# Shaping a minibinder against an IrrE N-terminal-like domain-containing protein

Target sequence, possibly one domain of the full protein: MRKVRGKNIKLRVKNLIEKYNTRNPYELCRRLKITIICRDLGKPKGWFQKVLRRKYIFLNEKLDEYSKLIVLCHELGHAILHNSEKIGFMKMNFLNYTSELENEANEFGAELMKFQEEVSYEVARNCDLGLQVLEEMKRYVKY

Starting minibinder, 64 residues: SREKEFNKLAKKLVDKMRKMLEKNGGTYTKKDEKEIRKDTKKIAKKFGLPARNLYYILIAEAEQ

The target site combines strands bearing Trp47, Val51, Arg54, Tyr56 and Phe58, loops bearing Leu41, Pro44 and Leu52, and a helical stretch around Glu85 and Phe89. Every structure and outcome here reflects a model's prediction, with nothing measured at the bench. Substitutions always refer to the binder, and each variant is compared with the baseline, the best design up to that point.

## The strand face and the helical stretch

Q: What happens when the starting design takes R2L in helix 1 and Y56M in helix 3?

A: Predicted affinity increases greatly. The starting design cannot be placed reliably on the target, but now binder Leu2 rests against target Phe89, and binder Met56 against target Ile37, Arg39 and Phe58. Nonpolar side chains plausibly suit these largely hydrophobic patches, though neither substitution can be credited alone. Both enter the baseline.

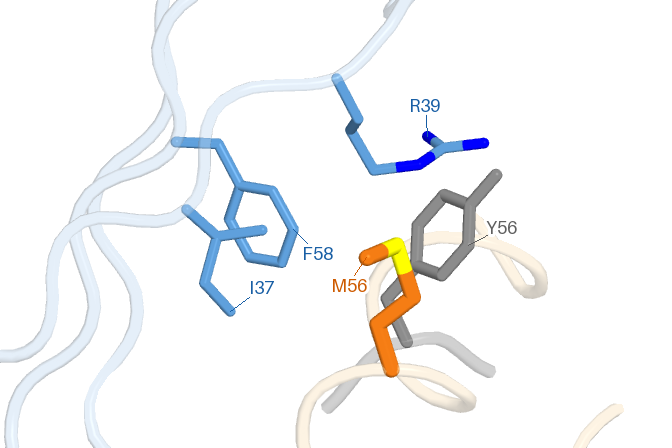
Y56M beside target Ile37, Arg39 and Phe58, with the old side chain gray, the new one orange and target residues blue. Each close-up shows one of several predicted models, with close polar atoms joined by dashes; some don't hold up in repeat predictions, and the text doesn't count them.

Q: What about L2W with E61Q in helix 3?

A: This variant underperforms badly in silico, and its placement becomes uncertain. In the baseline, binder Leu2 meets target Phe89, while binder Glu61 forms a salt bridge with target Arg54 and a hydrogen bond with target Tyr56. Tryptophan's bulk, the lost charge or both could be responsible.

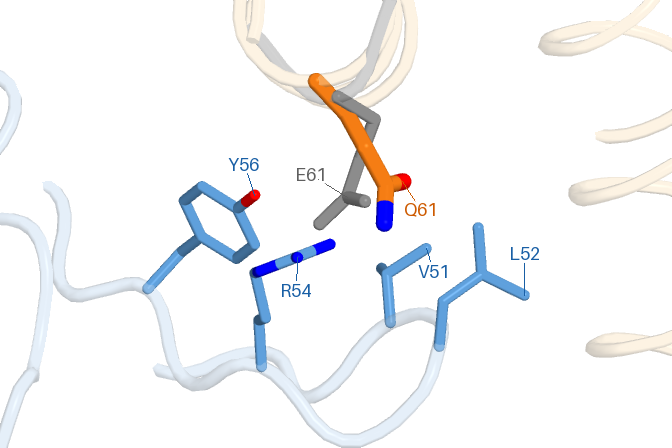
E61Q, laid onto the earlier design's pose, with target Val51, Leu52, Arg54 and Tyr56.

Q: How does L49F, in the loop before helix 3, fare?

A: It is expected to be a weaker binder. Binder Leu49 lies against target Phe89, whereas phenylalanine meets target Met92, and binder Asn7 loses its hydrogen bond to the backbone of target Leu52. The larger ring may disturb the fit beyond its own loop.

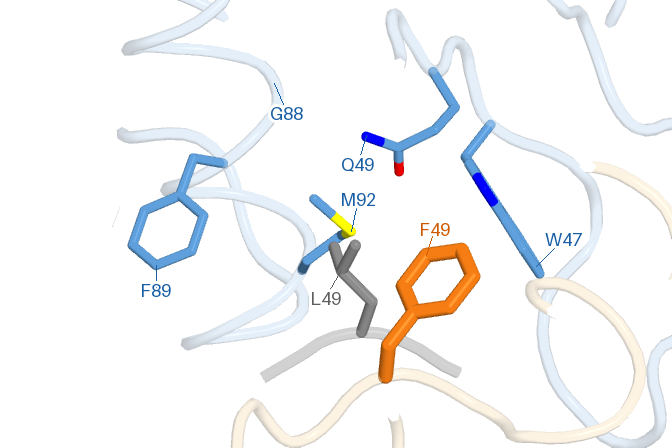
L49F with target Trp47, Gln49, Gly88, Phe89 and Met92.

Q: What does I57T do in helix 3?

A: It outperforms the baseline in silico and is carried forward. Threonine keeps isoleucine's contacts with target Gln49, Val51, Tyr56 and Phe58, and replaces packing against target Trp47 with a hydrogen bond. Its methyl and hydroxyl may suit this mixed surface. The binder also shifts, pairing its Glu3 with target Lys50 and bringing its Met56 onto target Leu41 and Trp47, so the gain may have several sources.

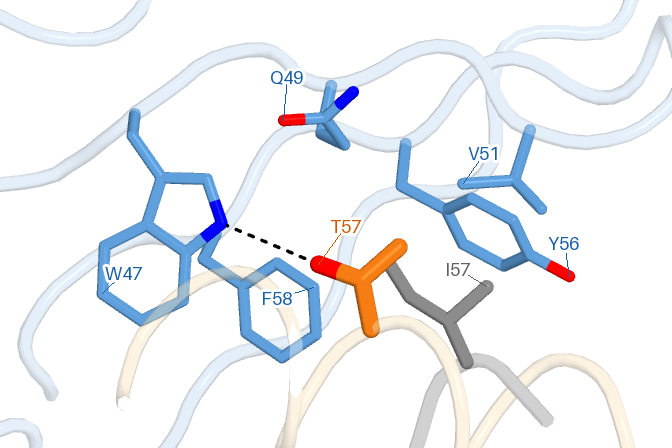
I57T among target Trp47, Gln49, Val51, Tyr56 and Phe58.

## The Pro44 loop and the binder's N-terminal contacts

Q: And R52H, early in helix 3?

A: Predicted affinity increases, and histidine joins the baseline. Like arginine, it hydrogen-bonds to the backbone of target Leu41, but it also leans on target Pro44. Aromatic rings often pack well against proline, which may explain the gain.

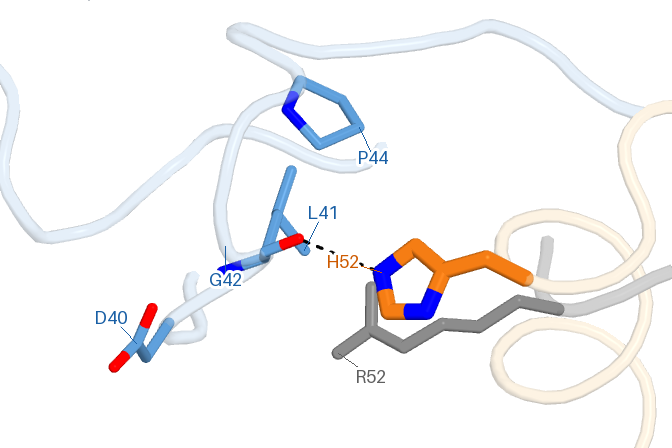
R52H beside target Asp40, Leu41, Gly42 and Pro44.

Q: What follows from L2M?

A: Predicted affinity is about the same, so leucine stays. Methionine trades target Phe89 for Ile87, which binder Phe6 now also reaches. One hydrophobic contact appears to stand in for another.

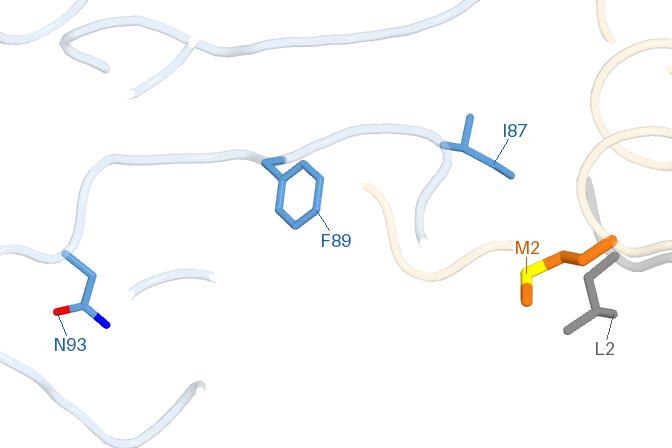
L2M near target Ile87, Phe89 and Asn93.

Q: How do E3D in helix 1 and Q64N at the C-terminus work together?

A: The pair underperforms in silico. Binder Glu3 sits near the like charge of target Glu85, whereas aspartate forms a salt bridge with target Lys50 and touches Ile87. Binder Asn64 keeps glutamine's contact with target Arg54 and adds a hydrogen bond to target Tyr56. These seemingly favorable contacts do not explain the decline.

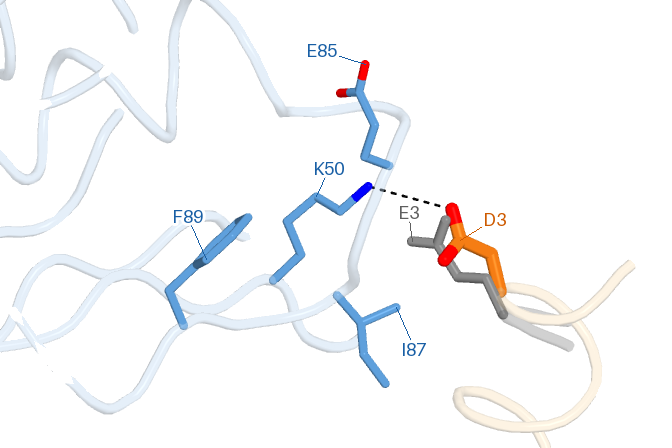
E3D with target Lys50, Glu85, Ile87 and Phe89.

Q: Suppose the substitutions are E3H and M56L?

A: Predicted affinity decreases. Binder position 3 leaves target Glu85, hydrogen-bonds to the backbone of target Ser84 and meets Phe89. Binder Leu56 retains methionine's partners, target Leu41 and Trp47, and adds Phe58. The contacts reveal no clear fault, and the two effects cannot be separated.

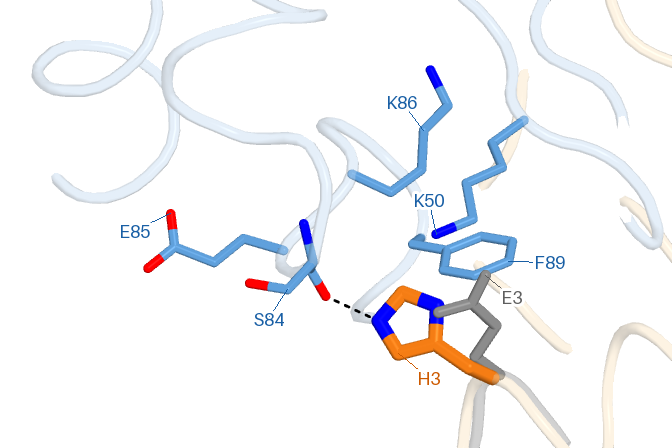
E3H with target Lys50, Ser84, Glu85, Lys86 and Phe89.

## Around Arg54 and the rim of the site

Q: What comes of combining L2E and E61S?

A: The variant is expected to be a much weaker binder. Binder Glu2 gives up target Phe89 and only grazes Lys86 and Ile87. Binder Ser61 loses the salt bridge to target Arg54, the hydrogen bond to Tyr56 and firm contact with Leu52. A charge beside a hydrophobic patch and a side chain too short for its partners may both contribute.

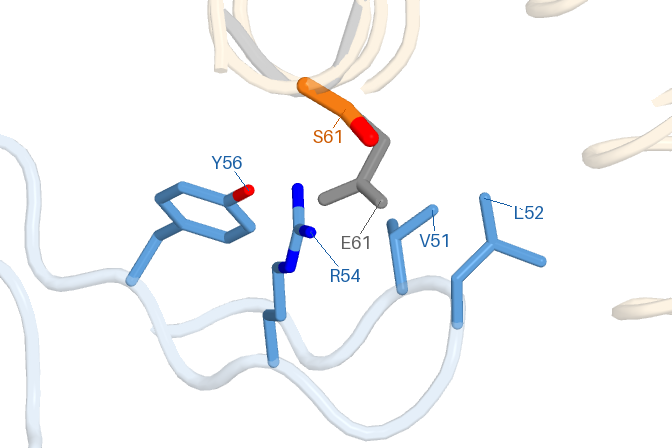
E61S facing target Val51, Leu52, Arg54 and Tyr56.

Q: Where does R18Q in helix 1, together with H52S, lead?

A: It underperforms in silico. Binder Gln18 removes a positive charge near target Arg54, but neither new residue holds a lasting contact. Losing histidine's grip on target Leu41 and Pro44 may outweigh any relief from repulsion, although neither substitution is tested alone.

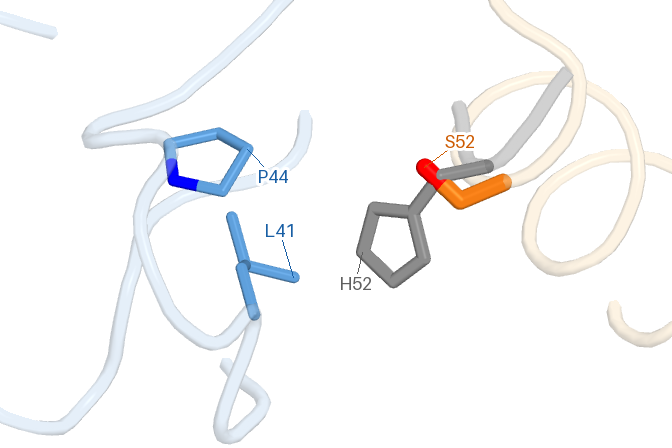
H52S beside target Leu41 and Pro44.

Q: What does E61Y do?

A: It performs about as well in silico, and the baseline keeps glutamate. The salt bridge to target Arg54 and hydrogen bond to target Tyr56 disappear, but the ring lies against both residues, along with target Val51 and Leu52. Broad packing apparently compensates, so a negative charge seems dispensable here.

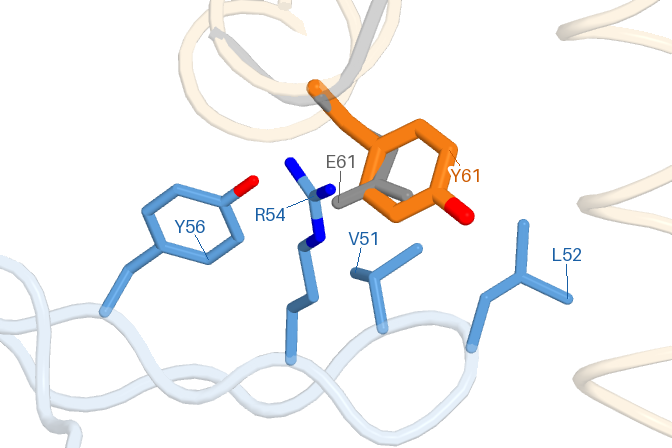
E61Y with target Val51, Leu52, Arg54 and Tyr56.

Q: How about Q64M?

A: Predicted affinity holds steady, and the baseline stands. Methionine keeps glutamine's contact with target Arg54 and reaches Thr35 too. Extra packing at a chain end, which is often mobile, may be worth little.

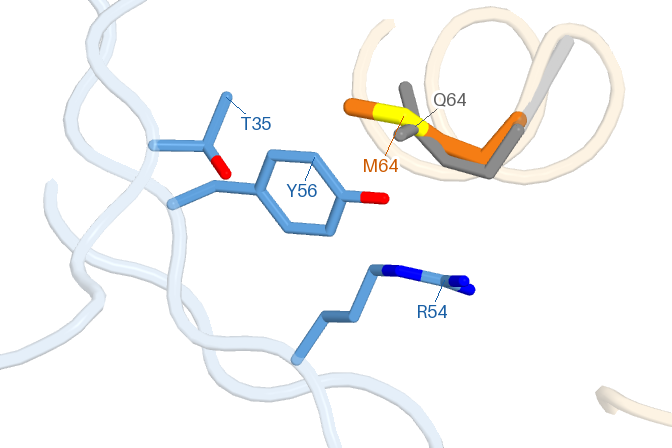
Q64M near target Thr35, Arg54 and Tyr56.

Q: What is the effect of L2I?

A: The variant roughly matches the baseline in silico and is not adopted. Isoleucine has no persistent target partner, but binder Leu49 picks up target Phe89, perhaps covering for the contact that binder Leu2 supplies.

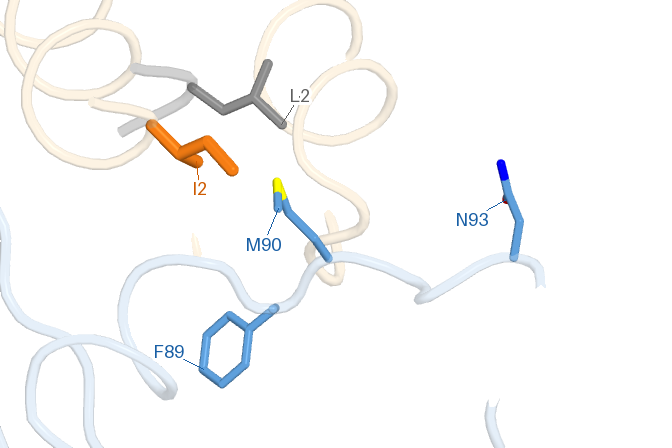
L2I near target Phe89, Met90 and Asn93.

Q: And A60T, in helix 3?

A: It is expected to bind about equally well, so alanine remains. Alanine touches target Tyr56, and threonine adds target Ile37 and Phe58. There seems to be room for a slightly larger side chain, with no evident reward.

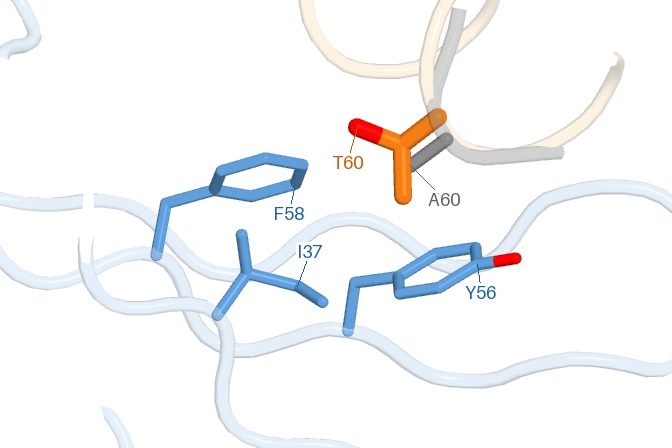
A60T against target Ile37, Tyr56 and Phe58.

Q: What happens with G48Y, in the loop after helix 2, plus Q64Y?

A: Predicted affinity is essentially unchanged, and neither is kept. Binder position 48 goes from brushing target Asn93 and Phe94 to brushing Met90 and Lys91, while binder Tyr64 meets target Arg54 as glutamine does. Neither ring appears to find a pocket.

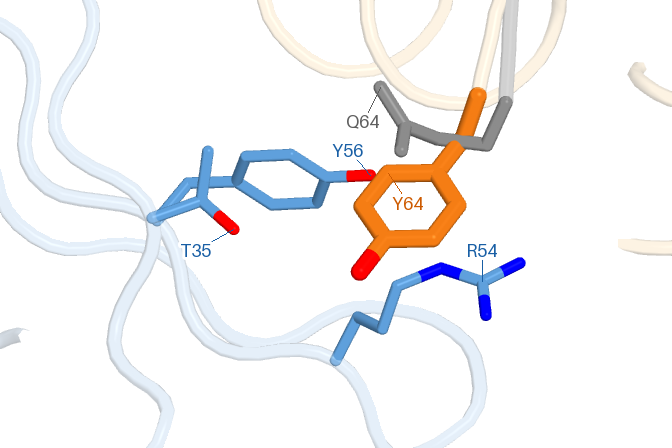
Q64Y near target Thr35, Arg54 and Tyr56.

Q: How does L2D with H52F turn out?

A: Predicted affinity decreases sharply. Binder Asp2 loses target Phe89 and scarcely reaches Ile87. Binder Phe52 rests on target Leu41 and Trp47, but lacks histidine's backbone hydrogen bond and its contact with target Pro44. Either substitution could be costly.

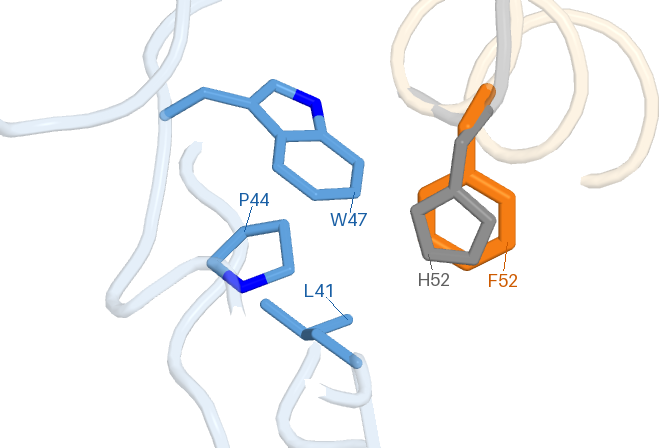
H52F with target Leu41, Pro44 and Trp47.

Q: What about F47L in helix 2?

A: It underperforms the baseline in silico. Phenylalanine only skims target Asn93, and leucine only skims target Phe89, so direct contacts leave the result unexplained. The ring might instead support the binder's own fold.

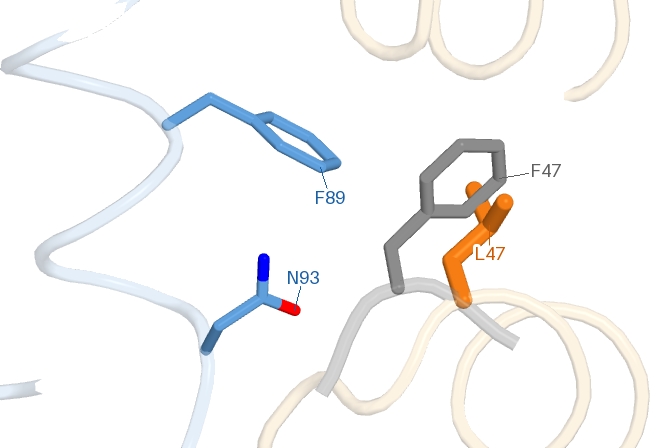
F47L near target Phe89 and Asn93.

## The whole interface

The best design carries R2L, R52H, Y56M and I57T, has a confidently modelled interface, and is expected to be a far stronger binder than the start.

Final sequence: SLEKEFNKLAKKLVDKMRKMLEKNGGTYTKKDEKEIRKDTKKIAKKFGLPAHNLYMTLIAEAEQ

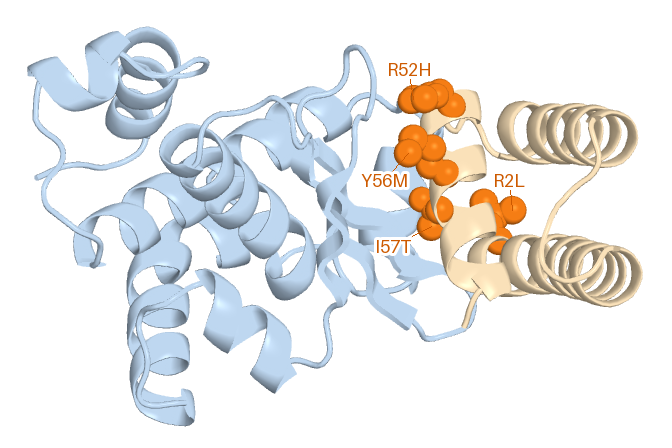
The final complex, with the target pale blue, the binder pale orange and side chains that differ from the start as orange spheres.

The predictions favor a binder whose helix 3 lies across the target's strands. Binder His52 and Thr57, each beneficial as a single substitution, combine packing with a hydrogen bond, to the target's Leu41 backbone and Trp47 respectively. Binder Met56 offers a flexible nonpolar chain to those same residues. Binder position 61 appears to need a substantial hold around target Arg54 and Tyr56, through either glutamate's polar bonds or tyrosine's ring.

Elsewhere on the binder, the predictions favor leucine, methionine or isoleucine at position 2, and keeping Phe47 and Leu49, while positions 60 and 64 tolerate some variety. With less certainty, because the evidence comes from paired substitutions, they argue against an acid or tryptophan at 2, aspartate or histidine at 3, serine or phenylalanine at 52, and serine or glutamine at 61.